A nanobody against a Kurthia acyl-CoA thioester hydrolase

The target was an acyl-CoA thioester hydrolase from Kurthia: MLPAYIEDVQTWLADFYYFEDIKVRFCETDLFGHMNNTVPFIYFEQVRTAYMENSGLMAQELEPGVFGVPVMANLHCDYVQQAYYNDVLKVGVKIARIGRSSIDMHYVALKGQEIIFTGTSTVVQMNKNTGKSIAFNNEQLESLTGTVK

The starting nanobody, numbered sequentially rather than by an antibody scheme, was: QVQLVESGGGSVQAGGSLRLSCAASGRTSSFNRMAWFRQAPGKERENVAVISLAIDFTYYAESVKGRFTISRDNAKNTVYLQMNSLKPEDTAVYYCAADSRRFASALEPESYNYWGQGTQVTVSS

Modelled complex:
Amino acid sequence: MLPAYIEDVQTWLADFYYFEDIKVRFCETDLFGHMNNTVPFIYFEQVRTAYMENSGLMAQELEPGVFGVPVMANLHCDYVQQAYYNDVLKVGVKIARIGRSSIDMHYVALKGQEIIFTGTSTVVQMNKNTGKSIAFNNEQLESLTGTVK
Amino acid sequence: QVQLVESGGGSVQAGGSLRLSCAASGRTSSFNRMAWFRQAPGKERENVAVISLAIDFTYYAESVKGRFTISRDNAKNTVYLQMNSLKPEDTAVYYCAADSRRFASALEPESYNYWGQGTQVTVSS
Repeated sequence: MLPAYIEDVQTWLADFYYFEDIKVRFCETDLFGHMNNTVPFIYFEQVRTAYMENSGLMAQELEPGVFGVPVMANLHCDYVQQAYYNDVLKVGVKIARIGRSSIDMHYVALKGQEIIFTGTSTVVQMNKNTGKSIAFNNEQLESLTGTVK
Repeated sequence: QVQLVESGGGSVQAGGSLRLSCAASGRTSSFNRMAWFRQAPGKERENVAVISLAIDFTYYAESVKGRFTISRDNAKNTVYLQMNSLKPEDTAVYYCAADSRRFASALEPESYNYWGQGTQVTVSS
């Protein structure tokens, strides 16, 4: 059964374009070589961070009056199949929705053409001093919707 | 400057085959995916097939699934559409498209920021 955030798996997969190859390490598995249930969140962080750096979405806070920082509001993983020591997974991330002060991201991990797990997260732009959310400005919206560099 | 140039269009009898080519030039390293769209007279442009360049994932519109195959040749920056078992309903101008946007829907024409000029495919009864 598909998670609610996946209405049709083929069209959902077609939207992904950014992937990292991640090899499952021994320390990420149990005695029988099965990947631990918490490991996908580490892979989501790894691919999300690389994606945001490559897209220019990382905040810089070196100047007075600058501004928001990204804060994770939630992380979610749906497990589809087991992964094993030495599996090479293609872990992908995409922006699924752009809100006023947040973005929803979706994740997929593939072994060959098979889905191993999927996930979601919400990243919120927050004022580092007040703790309140900050709407994306026009420059940020252009960056989120612009071309890959 | 990015250019997409289609070739391989023409006329064929129903049941026949054609192979379309789309040669990409310029700064193509930022492409996320390439796709074929088609537009029949009096109809809206519709997706035919998509190929994700990161993982070679392919998607096909239901109307062409099993008959059409999208593929690519990285050495030549070229994407192909092999069209088999052609029907009169496949008659259209076929367009090659590429997308390099961060936030885009792979099936929507509005999401693609590079387009070829199109090549006519005519399938007669």

All structures and binding changes here were computed, and none was measured.

The first mutant carried S30N, in CDR1, where the serine only grazed the target's V148. Predicted binding was stronger, and this mutant became the incumbent. The asparagine hydrogen-bonded to the V148 backbone, probably helping to secure the target's C-terminal tail, and the binder's R102 picked up packing against the target's L57.

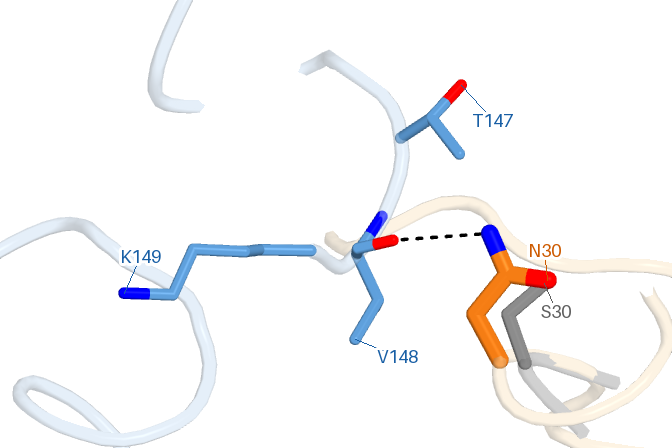
S30N beside target T147, V148 and K149, with the old side chain gray, the new one orange and the target's residues blue. The close-ups each come from a single predicted structure, whose polar contacts are dashed; the text goes by what most predictions agree on, which may be fewer bonds.

Next, N30S was combined with N32Y and S52G. N30 held the V148 backbone, N32 rested on the target's Y17, and S52, in CDR2, brushed F16 and Y17. The result was a large predicted loss. Y32 still packed on Y17, but the position 30 hydrogen bond vanished and G52 made no lasting contact. The reversion plausibly explained some of the damage.

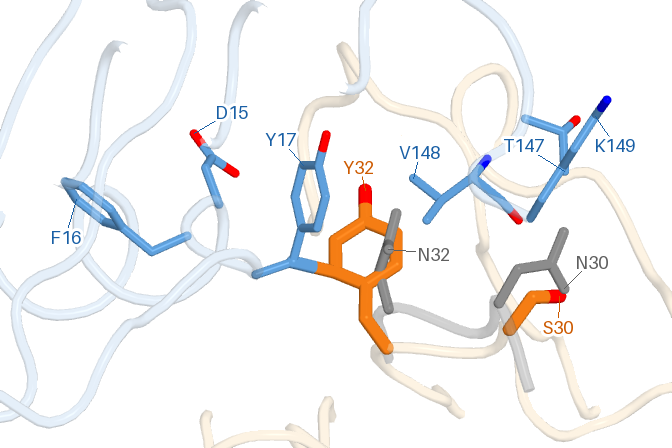
N32Y and N30S with target D15 to Y17 and T147 to K149.

Y59E and F103N replaced two aromatics: Y59 lay against the target's Q10 and T11, and F103, in CDR3, covered I95 to I98 and T145. The predicted effect was strongly negative. The nanobody could no longer be placed with confidence. Smaller polar groups probably could not replace the rings' packing, though neither mutation was tested alone.

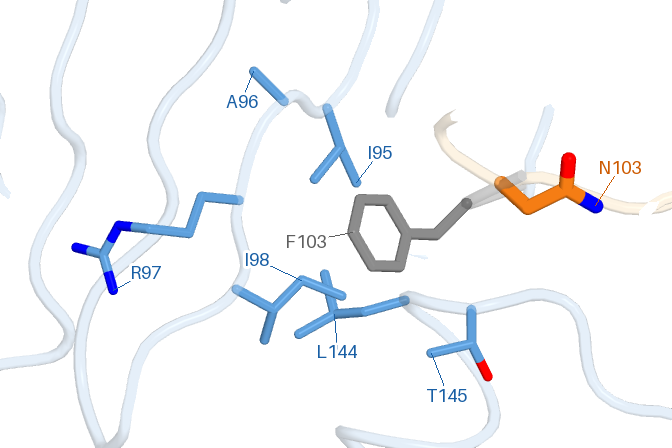
F103N with target I95 to I98, L144 and T145.

R27W altered a CDR1 arginine that only skimmed the target's K149. Predicted binding weakened. The tryptophan found no stable partner, and the binder's R102 lost the target's L57. So marginal a contact explained little, though an indirect effect on loop shape was possible.

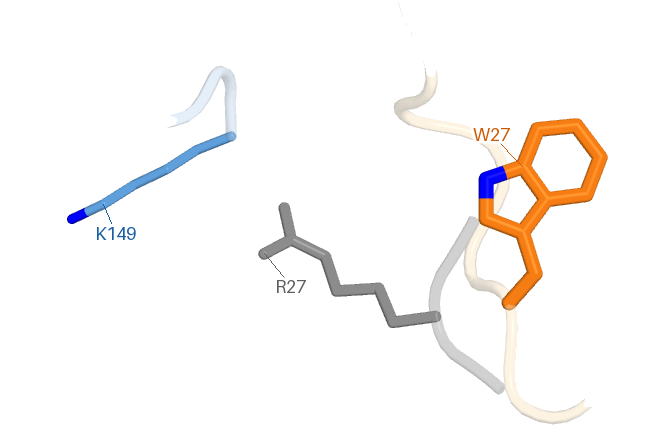
R27W near target K149.

Y59F, at the tyrosine lying on Q10 and T11, came with R102P in CDR3. R102 hydrogen-bonded to the target backbone at S55, S143 and T147, and used its own backbone to bind Y17 and G146. A large predicted loss followed. F59 still packed on Q10, and P102 kept the Y17 bond and added one to Y51, but the other bonds disappeared, as did the binder's S100 link to V148. Proline has neither a guanidinium nor a backbone NH, making it the likelier culprit.

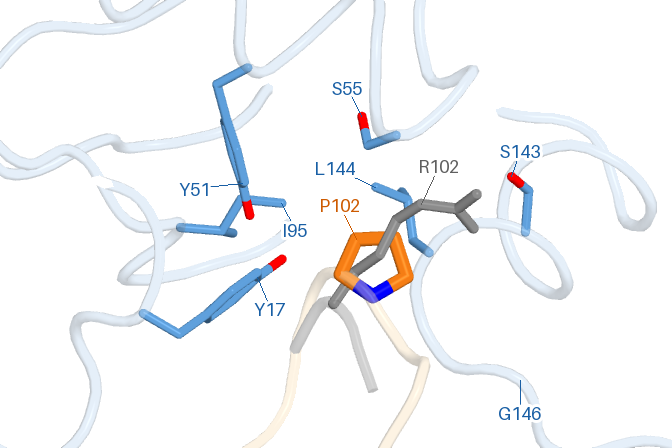
R102P with target Y17, Y51, S55, S143, L144 and G146.

A104W enlarged a CDR3 alanine that scarcely reached the target's D15. Predicted binding was much weaker. The indole packed on T145, but the binder's N30 and S100 both let go of V148, and R102 lost its bond to S55. The bulk apparently displaced the tail, trading several hydrogen bonds for a little packing.

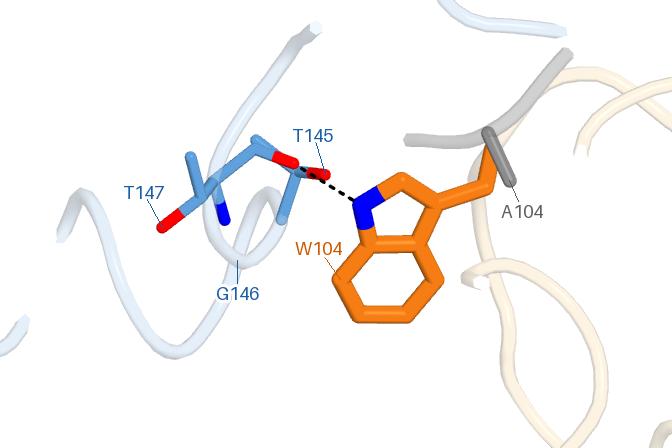
A104W beside target T145, G146 and T147.

F103Y added a hydroxyl to the ring covering the target's I95 to I98 and T145. Predicted binding was essentially unchanged. Tyrosine packed on the same residues, suggesting that this patch accepted either ring and gained little from the hydroxyl.

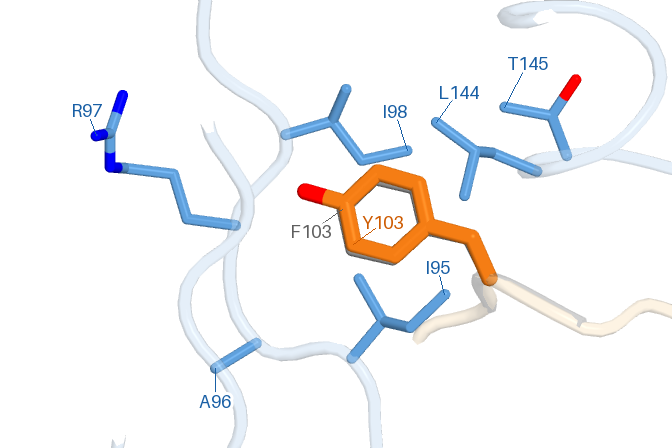
F103Y against target I95 to I98, L144 and T145.

R33Y and T58R were tried together. R33, in CDR1, hydrogen-bonded to the target's D15 backbone, while T58, in CDR2, just reached Q10. The predicted loss was large, and no reliable binding geometry emerged. Tyrosine may have been unable to reproduce the arginine's bond, but T58R could equally have been responsible.

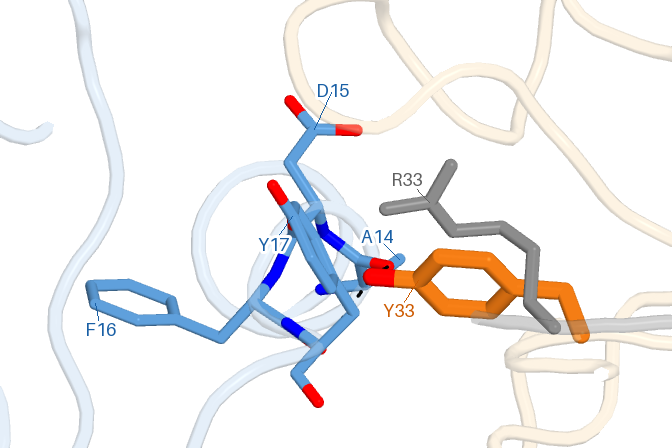
R33Y near target A14, D15, F16 and Y17.

Another mutant combined N30Y, S52Q and F57M. N30 bonded to the target's V148, S52 brushed F16 and Y17, and F57 packed on helical Q10, L13 and A14. The predicted effect was neutral, so the incumbent stayed. Y30 packed on K149 instead, Q52 hydrogen-bonded to the Y17 backbone, and M57 lay against L13 and F19. New contacts may have offset those surrendered.

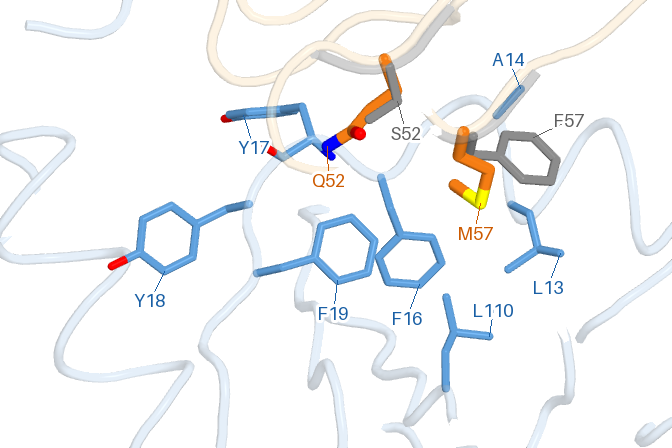
F57M and S52Q with target L13, A14, F16, Y17 and F19.

N30S returned alongside S100H, changing two residues that bonded to the target's V148 backbone, S100 through its own main chain. Predicted binding fell sharply. H100 preserved that main-chain bond and packed on T147, but S30 made no bond and the binder's R102 stopped packing on V148. A looser hold on the tail seemed likely, with the histidine's share uncertain.

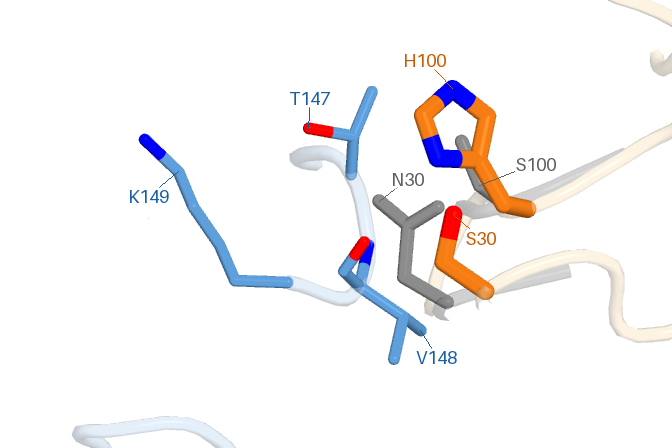
S100H and N30S beside target T147, V148 and K149.

N30D and A104S changed the asparagine bonded to the target's V148 and the alanine near D15. The predicted effect was negative. S104 remained peripheral, while D30 packed on K149 and lost the V148 bond. Aspartate lacks asparagine's amide donor, which may account for that.

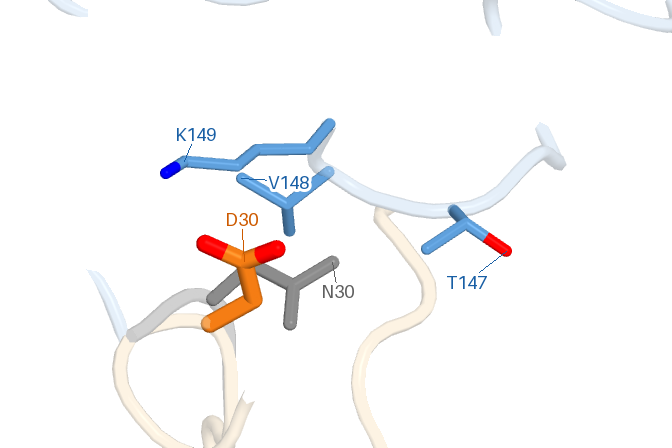
N30D beside target T147, V148 and K149.

I55P was paired with T58R in CDR2, where I55 packed on the target's F19 and K90 and T58 grazed Q10. This mutant showed a large predicted loss. P55 kept both partners and R58 had no consistent one, yet the binder's distant N30 and S100 lost their V148 bonds. A reshaped CDR2 may have shifted the whole nanobody.

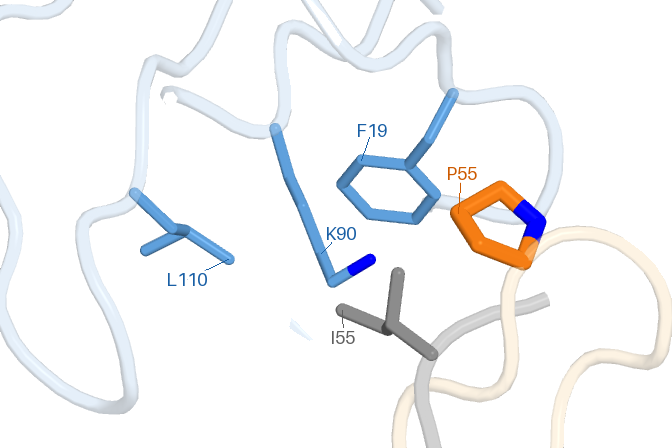
I55P with target F19, K90 and L110.

F57L and S105R changed the ring on the target's Q10, L13 and A14 and a CDR3 serine at the edge of D15. There was a predicted gain, and both mutations entered the incumbent. The new leucine packed only on L13, and R105 hardly contacted D15, so the contacts did not explain the improvement. Longer-range attraction between arginine and aspartate was one possibility.

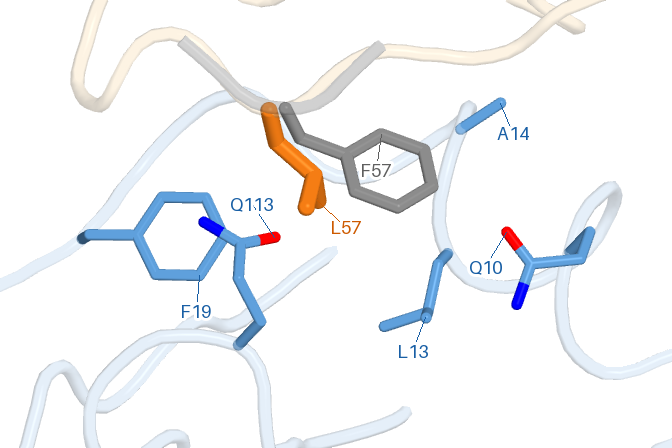
F57L with target Q10, L13, A14 and F19.

N30F, I55V and A106L followed. N30 bonded to the target's V148, I55 packed on F19 and K90, and A106, in CDR3, sat on A14 with its backbone bonded to D15. The predicted effect was heavily negative. F30 packed on V148 and K149, V55 kept its partners and added a backbone bond to Q113, and L106 spread over T11, A14 and D15. However, positions 30 and 106 lost their hydrogen bonds, as did R102 with the target's S55, suggesting that added bulk disturbed the fit.

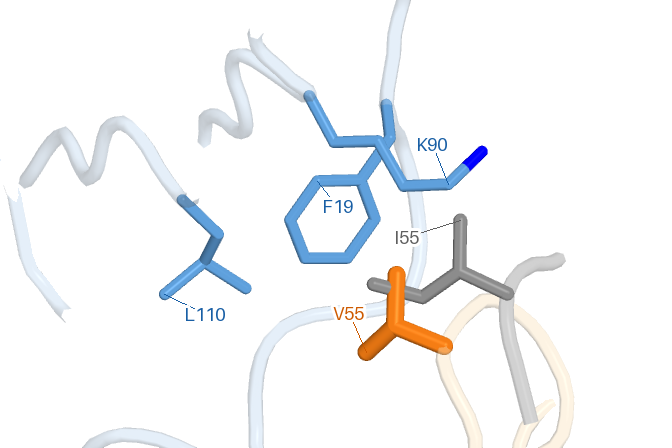
I55V with target F19, K90 and L110.

S52V, L57Y and F103Y were then combined. The binder's S52 brushed the target's F16, Y17 and F19, its L57 packed on L13, and its F103 covered I95 to I98 and T145. Predicted binding strengthened, and all three were kept. V52 packed on A14, Y57 spanned Q10, L13 and A14 while hydrogen-bonding to the Q10 backbone, and R33 gained a bond to the A14 backbone. Y103 kept the same contacts and had been neutral alone, so a closer CDR2 fit to the helix was the likelier cause.

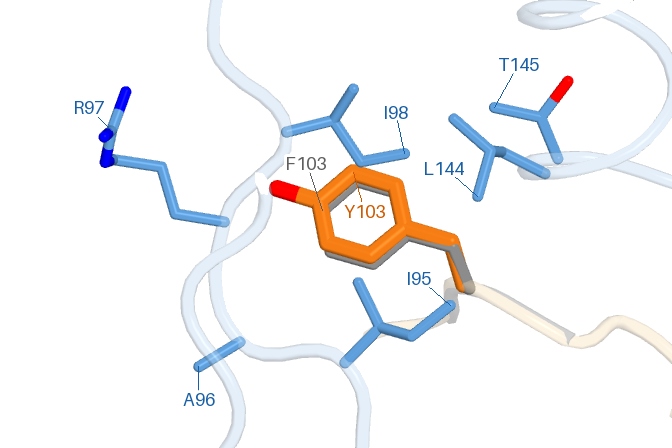
F103Y with target I95 to I98, L144 and T145.

That mutant was the best overall, with a confidently modelled interface and a large predicted gain over the start. It differed by S30N, S52V, F57Y, F103Y and S105R: QVQLVESGGGSVQAGGSLRLSCAASGRTSNFNRMAWFRQAPGKERENVAVIVLAIDYTYYAESVKGRFTISRDNAKNTVYLQMNSLKPEDTAVYYCAADSRRYARALEPESYNYWGQGTQVTVSS

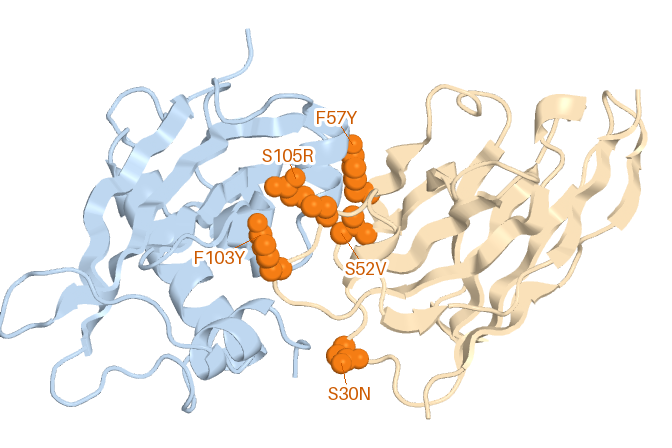
The final complex, with the target pale blue, the binder pale orange and the side chains changed from the start as orange spheres.

On this target, the predictions favored hydrogen bonds to exposed backbone, flanked by aromatic packing. The target's tail was held by the binder's N30, the main chain of S100 and, most extensively, R102. The patch from I95 to I98 suited phenylalanine or tyrosine at binder position 103. The target's helix from Q10 to D15 was met by R33, a compact hydrophobic V52, tyrosines at 57 and 59, a small A106 and L107, with framework K65 also bonding to Q10. The binder's N32 and I55 covered the target's Y17, F19 and K90.

The predictions disfavored tryptophan at binder positions 27 and 104, and serine rather than asparagine at 30. Less certainly, since they came with other mutations, they argued against proline at 55 or 102, arginine at 58, aspartate at 30, bulk at 106, polar replacements for the rings at 59 and 103, and removing R33. Extra packing tended not to pay when it cost hydrogen bonds to the target's backbone.